# Mutating a nanobody against phosphopantetheine adenylyltransferase

Our target was bacterial phosphopantetheine adenylyltransferase.

Target sequence: MHTKAVYPGTFDPITNGHADLIERAANMFAHVIVGIAANPSKKPLFSLQERVDLIKEVTEHLPNVEVIGFEGLLADFADSQGATVLIRGLRAVSDFEYEFQLANMNRRLNPNLESIFLTPAEENSFISSTLVKEVALHRGKVDQFCHPAVQAALKEKLQQ

Starting nanobody, numbered sequentially along the chain: EVQLVESGGGLVQPGGSLRLSCAASGRTFSILWMAWYRQAPGKGRELVAGILSTGLTNYADSVKGRFTISRDNAKNTLYLQMNSLRPEDTAVYYCAALAIPADRDPYDDDGVEKYWGQGTLVTVSS

Predicted complex (target, then binder):
Amino acid sequence: MHTKAVYPGTFDPITNGHADLIERAANMFAHVIVGIAANPSKKPLFSLQERVDLIKEVTEHLPNVEVIGFEGLLADFADSQGATVLIRGLRAVSDFEYEFQLANMNRRLNPNLESIFLTPAEENSFISSTLVKEVALHRGKVDQFCHPAVQAALKEKLQQ
Amino acid sequence: EVQLVESGGGLVQPGGSLRLSCAASGRTFSILWMAWYRQAPGKGRELVAGILSTGLTNYADSVKGRFTISRDNAKNTLYLQMNSLRPEDTAVYYCAALAIPADRDPYDDDGVEKYWGQGTLVTVSS
Repeated sequence: MHTKAVYPGTFDPITNGHADLIERAANMFAHVIVGIAANPSKKPLFSLQERVDLIKEVTEHLPNVEVIGFEGLLADFADSQGATVLIRGLRAVSDFEYEFQLANMNRRLNPNLESIFLTPAEENSFISSTLVKEVALHRGKVDQFCHPAVQAALKEKLQQ
Repeated sequence: EVQLVESGGGLVQPGGSLRLSCAASGRTFSILWMAWYRQAPGKGRELVAGILSTGLTNYADSVKGRFTISRDNAKNTLYLQMNSLRPEDTAVYYCAALAIPADRDPYDDDGVEKYWGQGTLVTVSS
């Protein structure tokens, strides 16, 4: 079976929580697409291209992972890539409420698309992009939460 | 969603100690991270110390070895033990939390909001 899966998100920036899930997905599926939503209305700290470049560097050791930026509906993007699986991360009970709603909506938009849920290792389960940005903005150390390339990019973006 | 109430501020002489408390209520199960910030007169708000739900801590260099952050998960209370206080520690100290809100955008893969307490004044002077 040669199942292709999409792991979508904003990834502003990619965290160790995201990287954990990408690694797990890469071990389960023949091909994993990390789909980066442009999301300009969210006013991301990093440009779409910066996010793509960072994730490519973080995932360069995974030969079956491809990184693609997209605009528009996730269900349409998944169809355009020939993917039949959406991978979503769960950190807490609160995440499940919204992820269940999203899974139902995406299935209505694309009946061939099935959502699956992965959880990160316990040590990574409480990491978020907002936490990483918050700690970095106030000159805290983020080495526990993200890849060294992301750490360097944060220092540069926030002018140290 | 999440409410934070600080206590324990006051006037203390240099070299003294204070213990700040922050009681969390509401949707406390959704809290990922709690922290103490401070704002001195005429300055921006800065992170002092933070703690993840797992117990992992982060400290500003200026307070390492003098301040200890801790959390009582059963009471949903955050503490900051401040020892060897200096006049430059004078500030309003704020409790903050990052939590998953009940009413979030389903497309938001980050999905957290920041909540603040009212602040408690710490004055260190001789």

Every effect on binding described here was estimated from computed structures, and none was tested in the laboratory.

## L52F

The first variant replaced Leu52, in the nanobody's CDR2, with phenylalanine, and it was predicted to bind far more weakly. Leucine had rested against two aromatic residues of the target, Phe126 and Phe145. The mutant could not be placed reliably, so we can only infer that a third ring was too bulky there. The starting design remained our template, the best design so far and the basis for the next mutation.

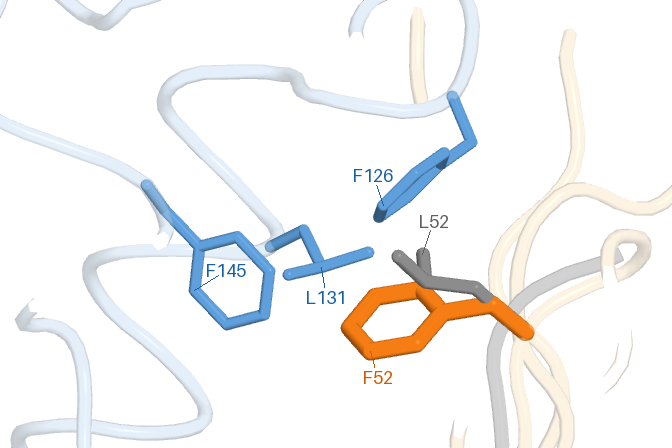
L52F beside target Phe126, Leu131 and Phe145, with the old side chain in gray, the new one in orange and target residues in blue. Here and below, any dashes link polar atoms that lie close in one sampled model; the text goes by what most predictions agree on, which may be fewer bonds.

## V112D

In CDR3, Val112 became aspartate, and this variant came out ahead in the prediction. Valine had simply leaned on the target's Thr130. Aspartate kept that contact while adding a salt bridge to Arg91 and a hydrogen bond to Ser128. Several contacts shifted elsewhere too, but the likely lesson was that a hydrophobic group had been sitting among polar partners it could not use. V112D entered the template.

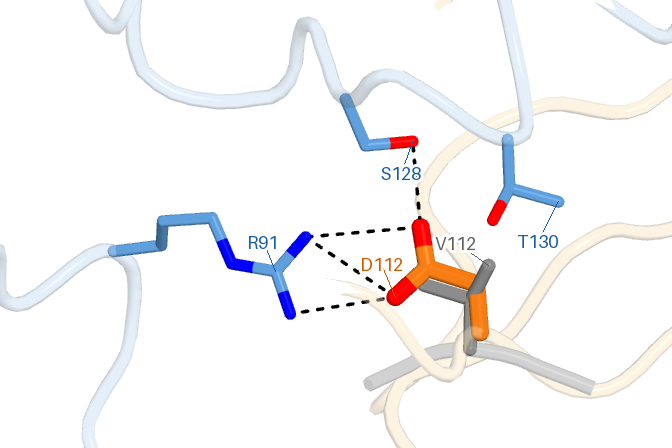
V112D with target Arg91, Ser128 and Thr130.

## D109T

Exchanging Asp109 in the same loop for threonine was predicted to be harmless. Aspartate had lain against the target's Gly9 and Thr10, hydrogen bonding to the latter's backbone, whereas threonine only grazed Arg88, Arg91 and Glu99. New hydrogen bonds from the binder's Asp110 and Asp112 may have compensated. With no clear gain, the template kept aspartate.

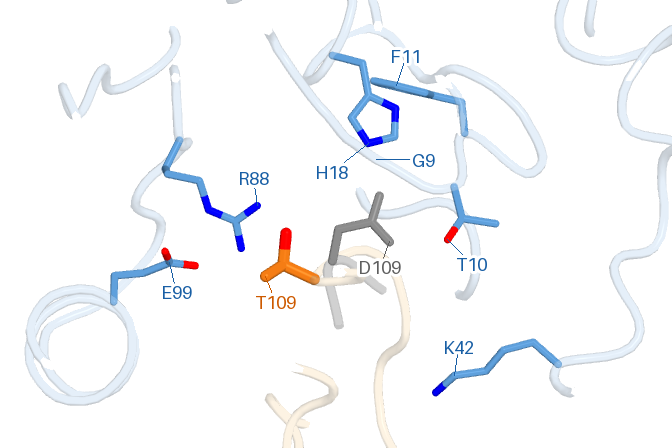
D109T among target residues including Gly9, Thr10, Arg88 and Glu99.

## D108S

Next door, serine replaced Asp108, and predicted binding hardly moved. A salt bridge to the target's Lys42 gave way to faint contacts with Thr10 and Arg88. Why so little cost? Perhaps water competed well for those charges, leaving the pair worth little. The mutation was not retained.

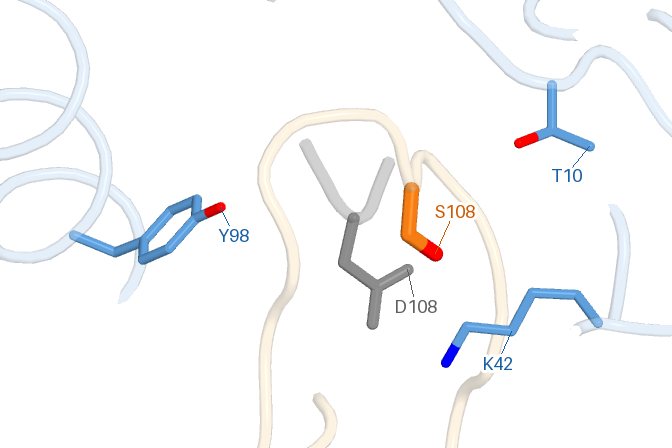
D108S with target Thr10, Lys42 and Tyr98.

## T57S

Back in CDR2, Thr57 became serine, giving what was expected to be a much weaker binder. Threonine had hydrogen bonded to the target's Gln144 through its backbone, which serine could also have done. Yet removing one methyl group left no dependable model of the complex. The contacts did not explain this, and the template stayed as it was.

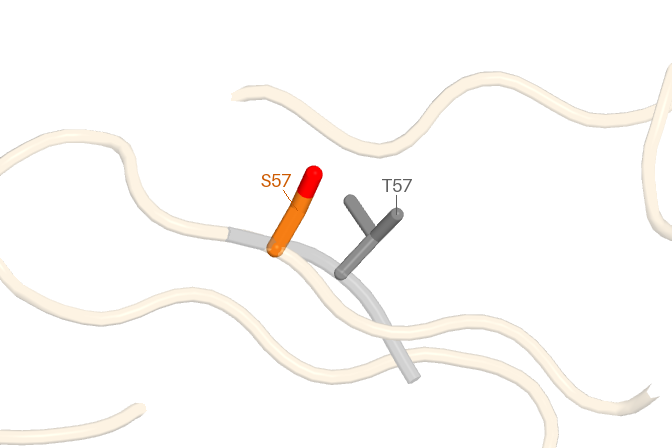
T57S, with no target residue near enough to be drawn.

## P106E

Glutamate in place of CDR3's Pro106 was predicted to be helpful. Proline had sat against the target's Leu102 and Met105. Glutamate lay against Leu74 and Leu102, and its backbone hydrogen bonded to Arg88 and Tyr98. Elsewhere, binder Tyr107 reached target Pro8, and binder Trp116 met target His138.

Notice that the new charge formed no salt bridge. Proline restricts the main chain and lacks an amide hydrogen, so the benefit may have come from freeing the backbone. P106E was carried forward alongside V112D.

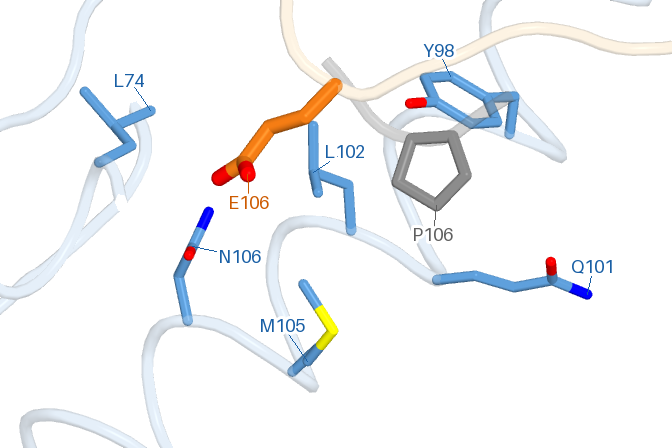
P106E near target residues including Leu74, Tyr98, Leu102 and Met105.

## L52F on the updated template

Phenylalanine was tried again at position 52, and it came out far behind in the prediction. In this template, leucine touched the target's Phe126 and Leu131, and once more the mutant had no trustworthy placement. Seeing this in two backgrounds strengthened the inference that the patch had little room for a rigid ring. Leu52 stayed.

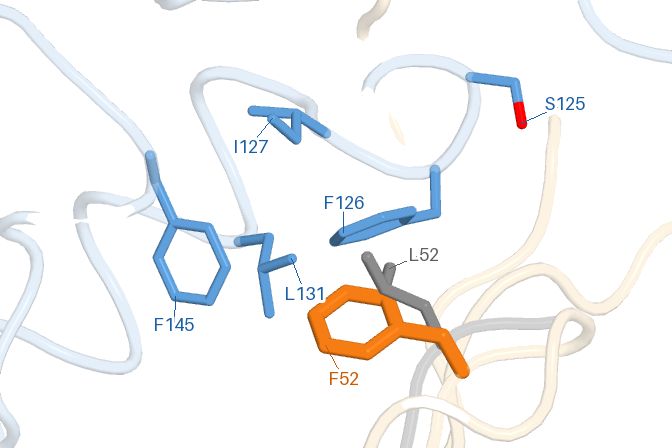
L52F with target Ser125, Phe126, Ile127, Leu131 and Phe145.

## D110L

With leucine replacing Asp110 in CDR3, the nanobody was predicted to bind much more weakly. Aspartate had contacted the target's Ser129, hydrogen bonded to both the backbone and side chain of Thr130, and paired with Lys133. Leucine settled against Gly17, His18 and Arg91 instead. It removed a like-charge encounter with target Asp12, but that apparently could not repay the loss of a polar network. The variant was dropped.

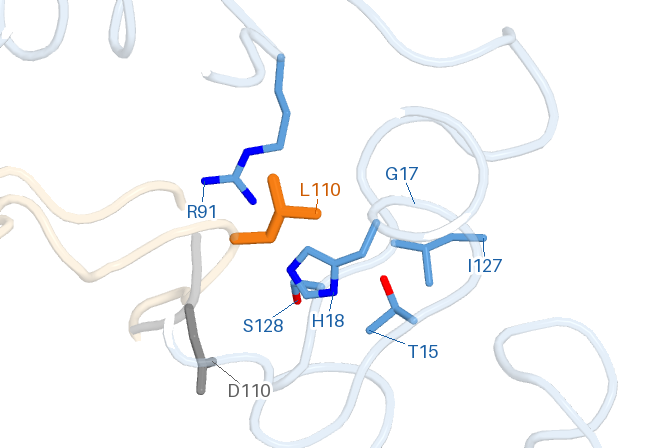
D110L, with the old binder laid onto the new pose, near target residues including Gly17, His18 and Arg91.

## L32T

In CDR1, Leu32 became threonine, and the result was expected to be a stronger binder. Both side chains touched the target's Phe126, so the differences lay elsewhere. Binder Glu46 gained a salt bridge to target Arg139, and binder Lys114 met target Thr130. Binder Asp110 also hydrogen bonded to target His18 and no longer sat near Asp12. Possibly the smaller residue let the whole nanobody seat itself differently. L32T joined the template.

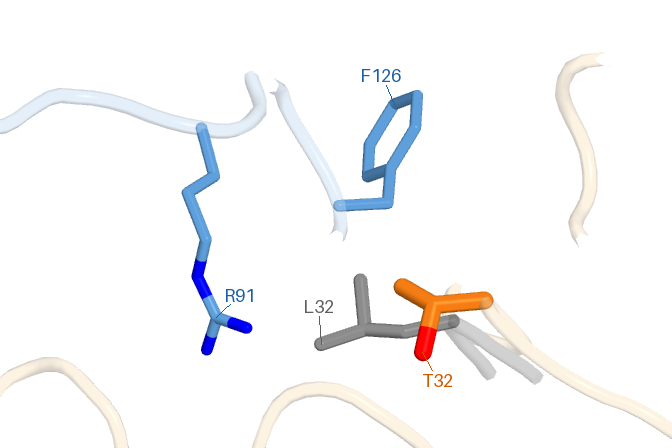
L32T with target Arg91 and Phe126.

## L56I

Swapping CDR2's Leu56 for isoleucine came out level in the prediction. The side chain traded the target's Gln144 for Glu123, while the binder lost the Glu46 salt bridge and the contact of Leu47 with target Val135. This suggested that the recently gained bridge was not essential. The template kept leucine.

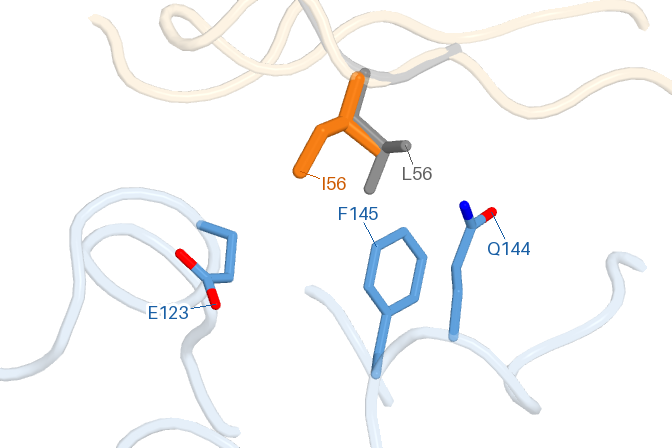
L56I with target Glu123, Gln144 and Phe145.

## K114A

Trimming Lys114 in CDR3 to alanine was predicted to be harmless. Lysine had stretched along the target's Thr130 and Glu134, forming a salt bridge with the latter, and alanine made no lasting contact. Perhaps immobilizing and desolvating a flexible lysine had cost about as much as its contacts returned. The mutation was not adopted.

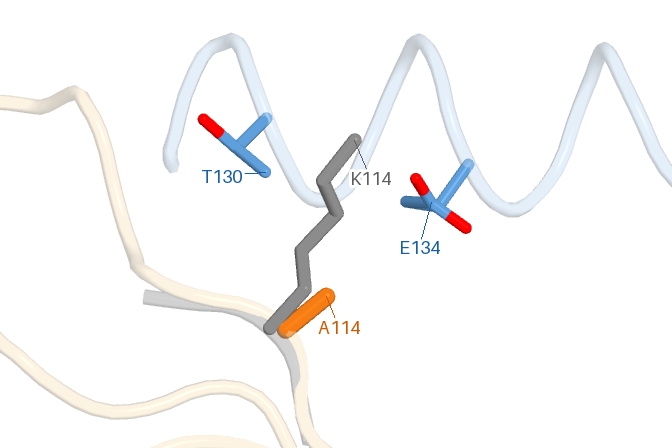
K114A with target Thr130 and Glu134.

## D108N

Asparagine at binder position 108 left expected binding about the same. By now, Asp108 only brushed the target's Thr10 and Lys42, and its neutral counterpart found no steady partner. Together with the serine variant, this implied that the charge here was dispensable. The template was unchanged.

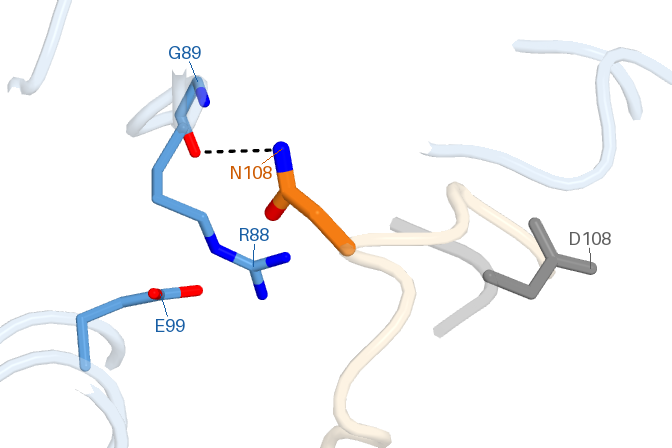
D108N, with the old binder laid onto the new pose, beside target Arg88, Gly89 and Glu99.

## Y107F

Tyr107 in CDR3 lost its hydroxyl to become phenylalanine, and the variant came out neither ahead nor behind in the prediction. Tyrosine had touched the target's Leu74, while phenylalanine also reached Pro8, Ala37 and Phe70. That wider hydrophobic contact may have been offset by other shifts in the loop, including the loss of Asp110's hydrogen bond to target His18. Tyrosine remained.

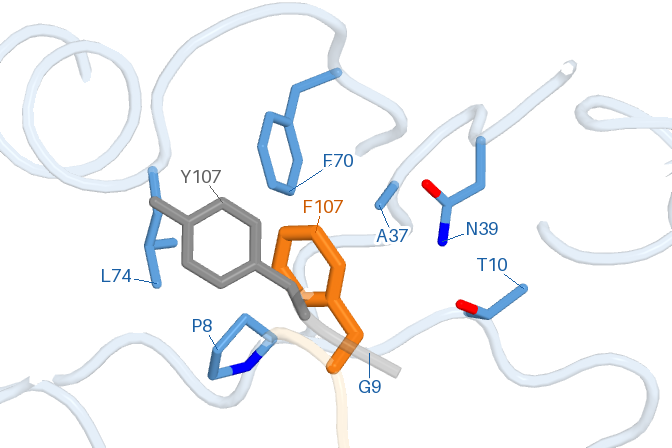
Y107F among target residues including Pro8, Ala37, Phe70 and Leu74.

## T57E

Glutamate at binder position 57 was predicted to be harmless. The backbone hydrogen bond to target Gln144 survived, and the side chain added no contact. Recall that serine here had fared far worse. Since glutamate was tolerated, a simple need for threonine's branched shape could not explain that result. The template kept Thr57.

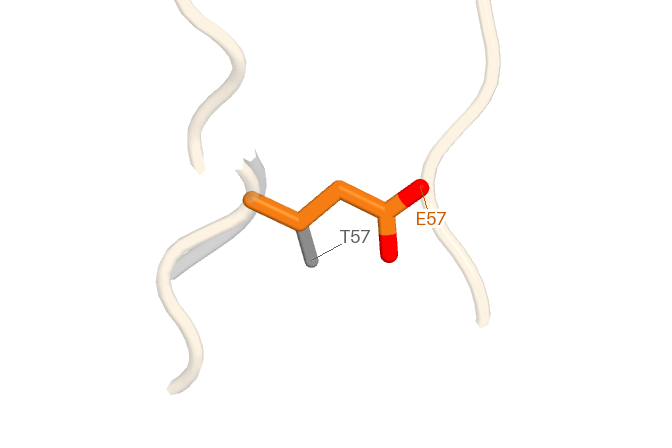
T57E, with no target residue close enough to be shown.

## L98Y

Putting tyrosine at CDR3's Leu98 was predicted to be very harmful. Leucine had nestled against the target's Thr130 and Leu131. Tyrosine kept Thr130 but exchanged hydrophobic Leu131 for charged Glu134, and the binder's Leu56, Lys114 and Trp116 each lost a contact. Such scattered losses suggested that the larger ring wedged the surfaces apart. Leucine was retained.

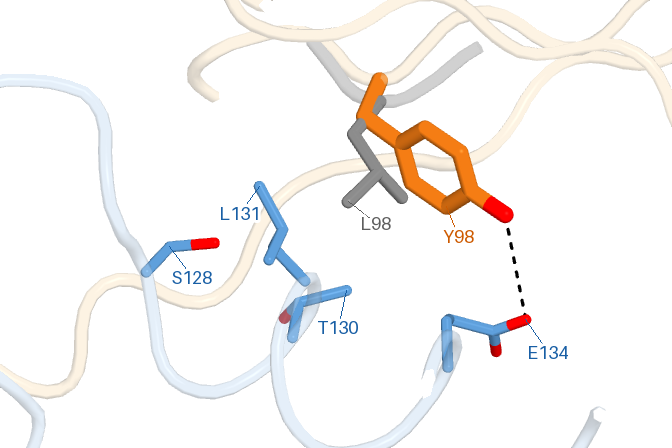
L98Y with target Ser128, Thr130, Leu131 and Glu134.

## R104V

When valine replaced Arg104 in CDR3, the nanobody was predicted to bind about as tightly as before. Arginine had formed salt bridges with the target's Asp95 and Glu99, but had also sat near the positive Arg88 and Arg91. Valine gave up attraction and repulsion together, which may have balanced out. It still touched target Tyr98 and added a backbone hydrogen bond to it. The template kept arginine.

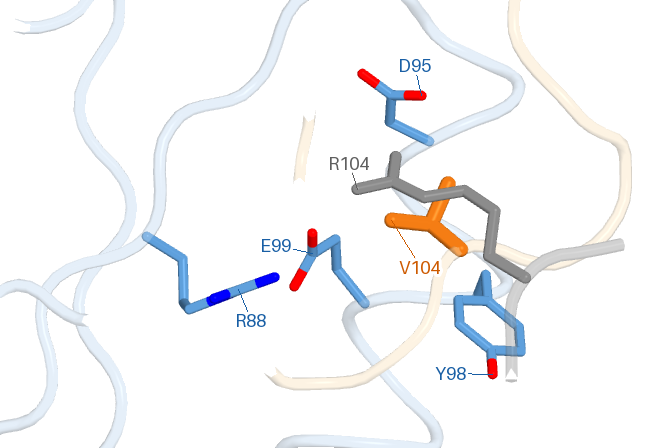
R104V with target Arg88, Asp95, Tyr98 and Glu99.

## The resulting design

The best design carried L32T, P106E and V112D. Its interface was modeled with confidence, and it was predicted to bind far more tightly than the starting nanobody.

Final sequence: EVQLVESGGGLVQPGGSLRLSCAASGRTFSITWMAWYRQAPGKGRELVAGILSTGLTNYADSVKGRFTISRDNAKNTLYLQMNSLRPEDTAVYYCAALAIPADRDEYDDDGDEKYWGQGTLVTVSS

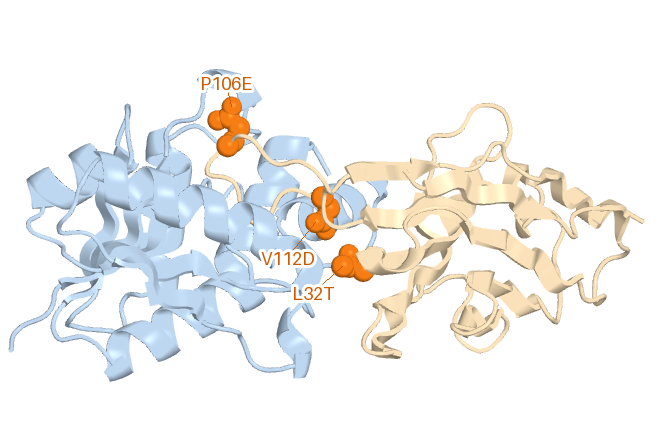
The whole final complex, with the target in pale blue, the binder in pale orange and the side chains of L32T, P106E and V112D as orange spheres.

So what did this target want? Around its Phe126 and Leu131, the predictions favored moderately sized side chains on the binder: leucine at 52 and 98, and threonine at 32. Binder Trp33 and Leu47 covered the neighboring Val135, while Tyr37, Arg45 and Trp116 surrounded target His138, though none of these five was varied.

Around the target's Arg91 and Ser128 to Thr130, the predictions favored short, acidic hydrogen bonders, namely aspartates at binder positions 110 and 112. At 106 they preferred glutamate to proline, possibly for its freer backbone. Positions 56, 104, 107, 108, 109 and 114 tolerated the substitutions tried, even when salt bridges disappeared.

The changes to avoid, according to the predictions, were aromatic bulk at 52 or 98, a hydrophobic replacement for Asp110 and, for reasons the contacts left open, serine at 57.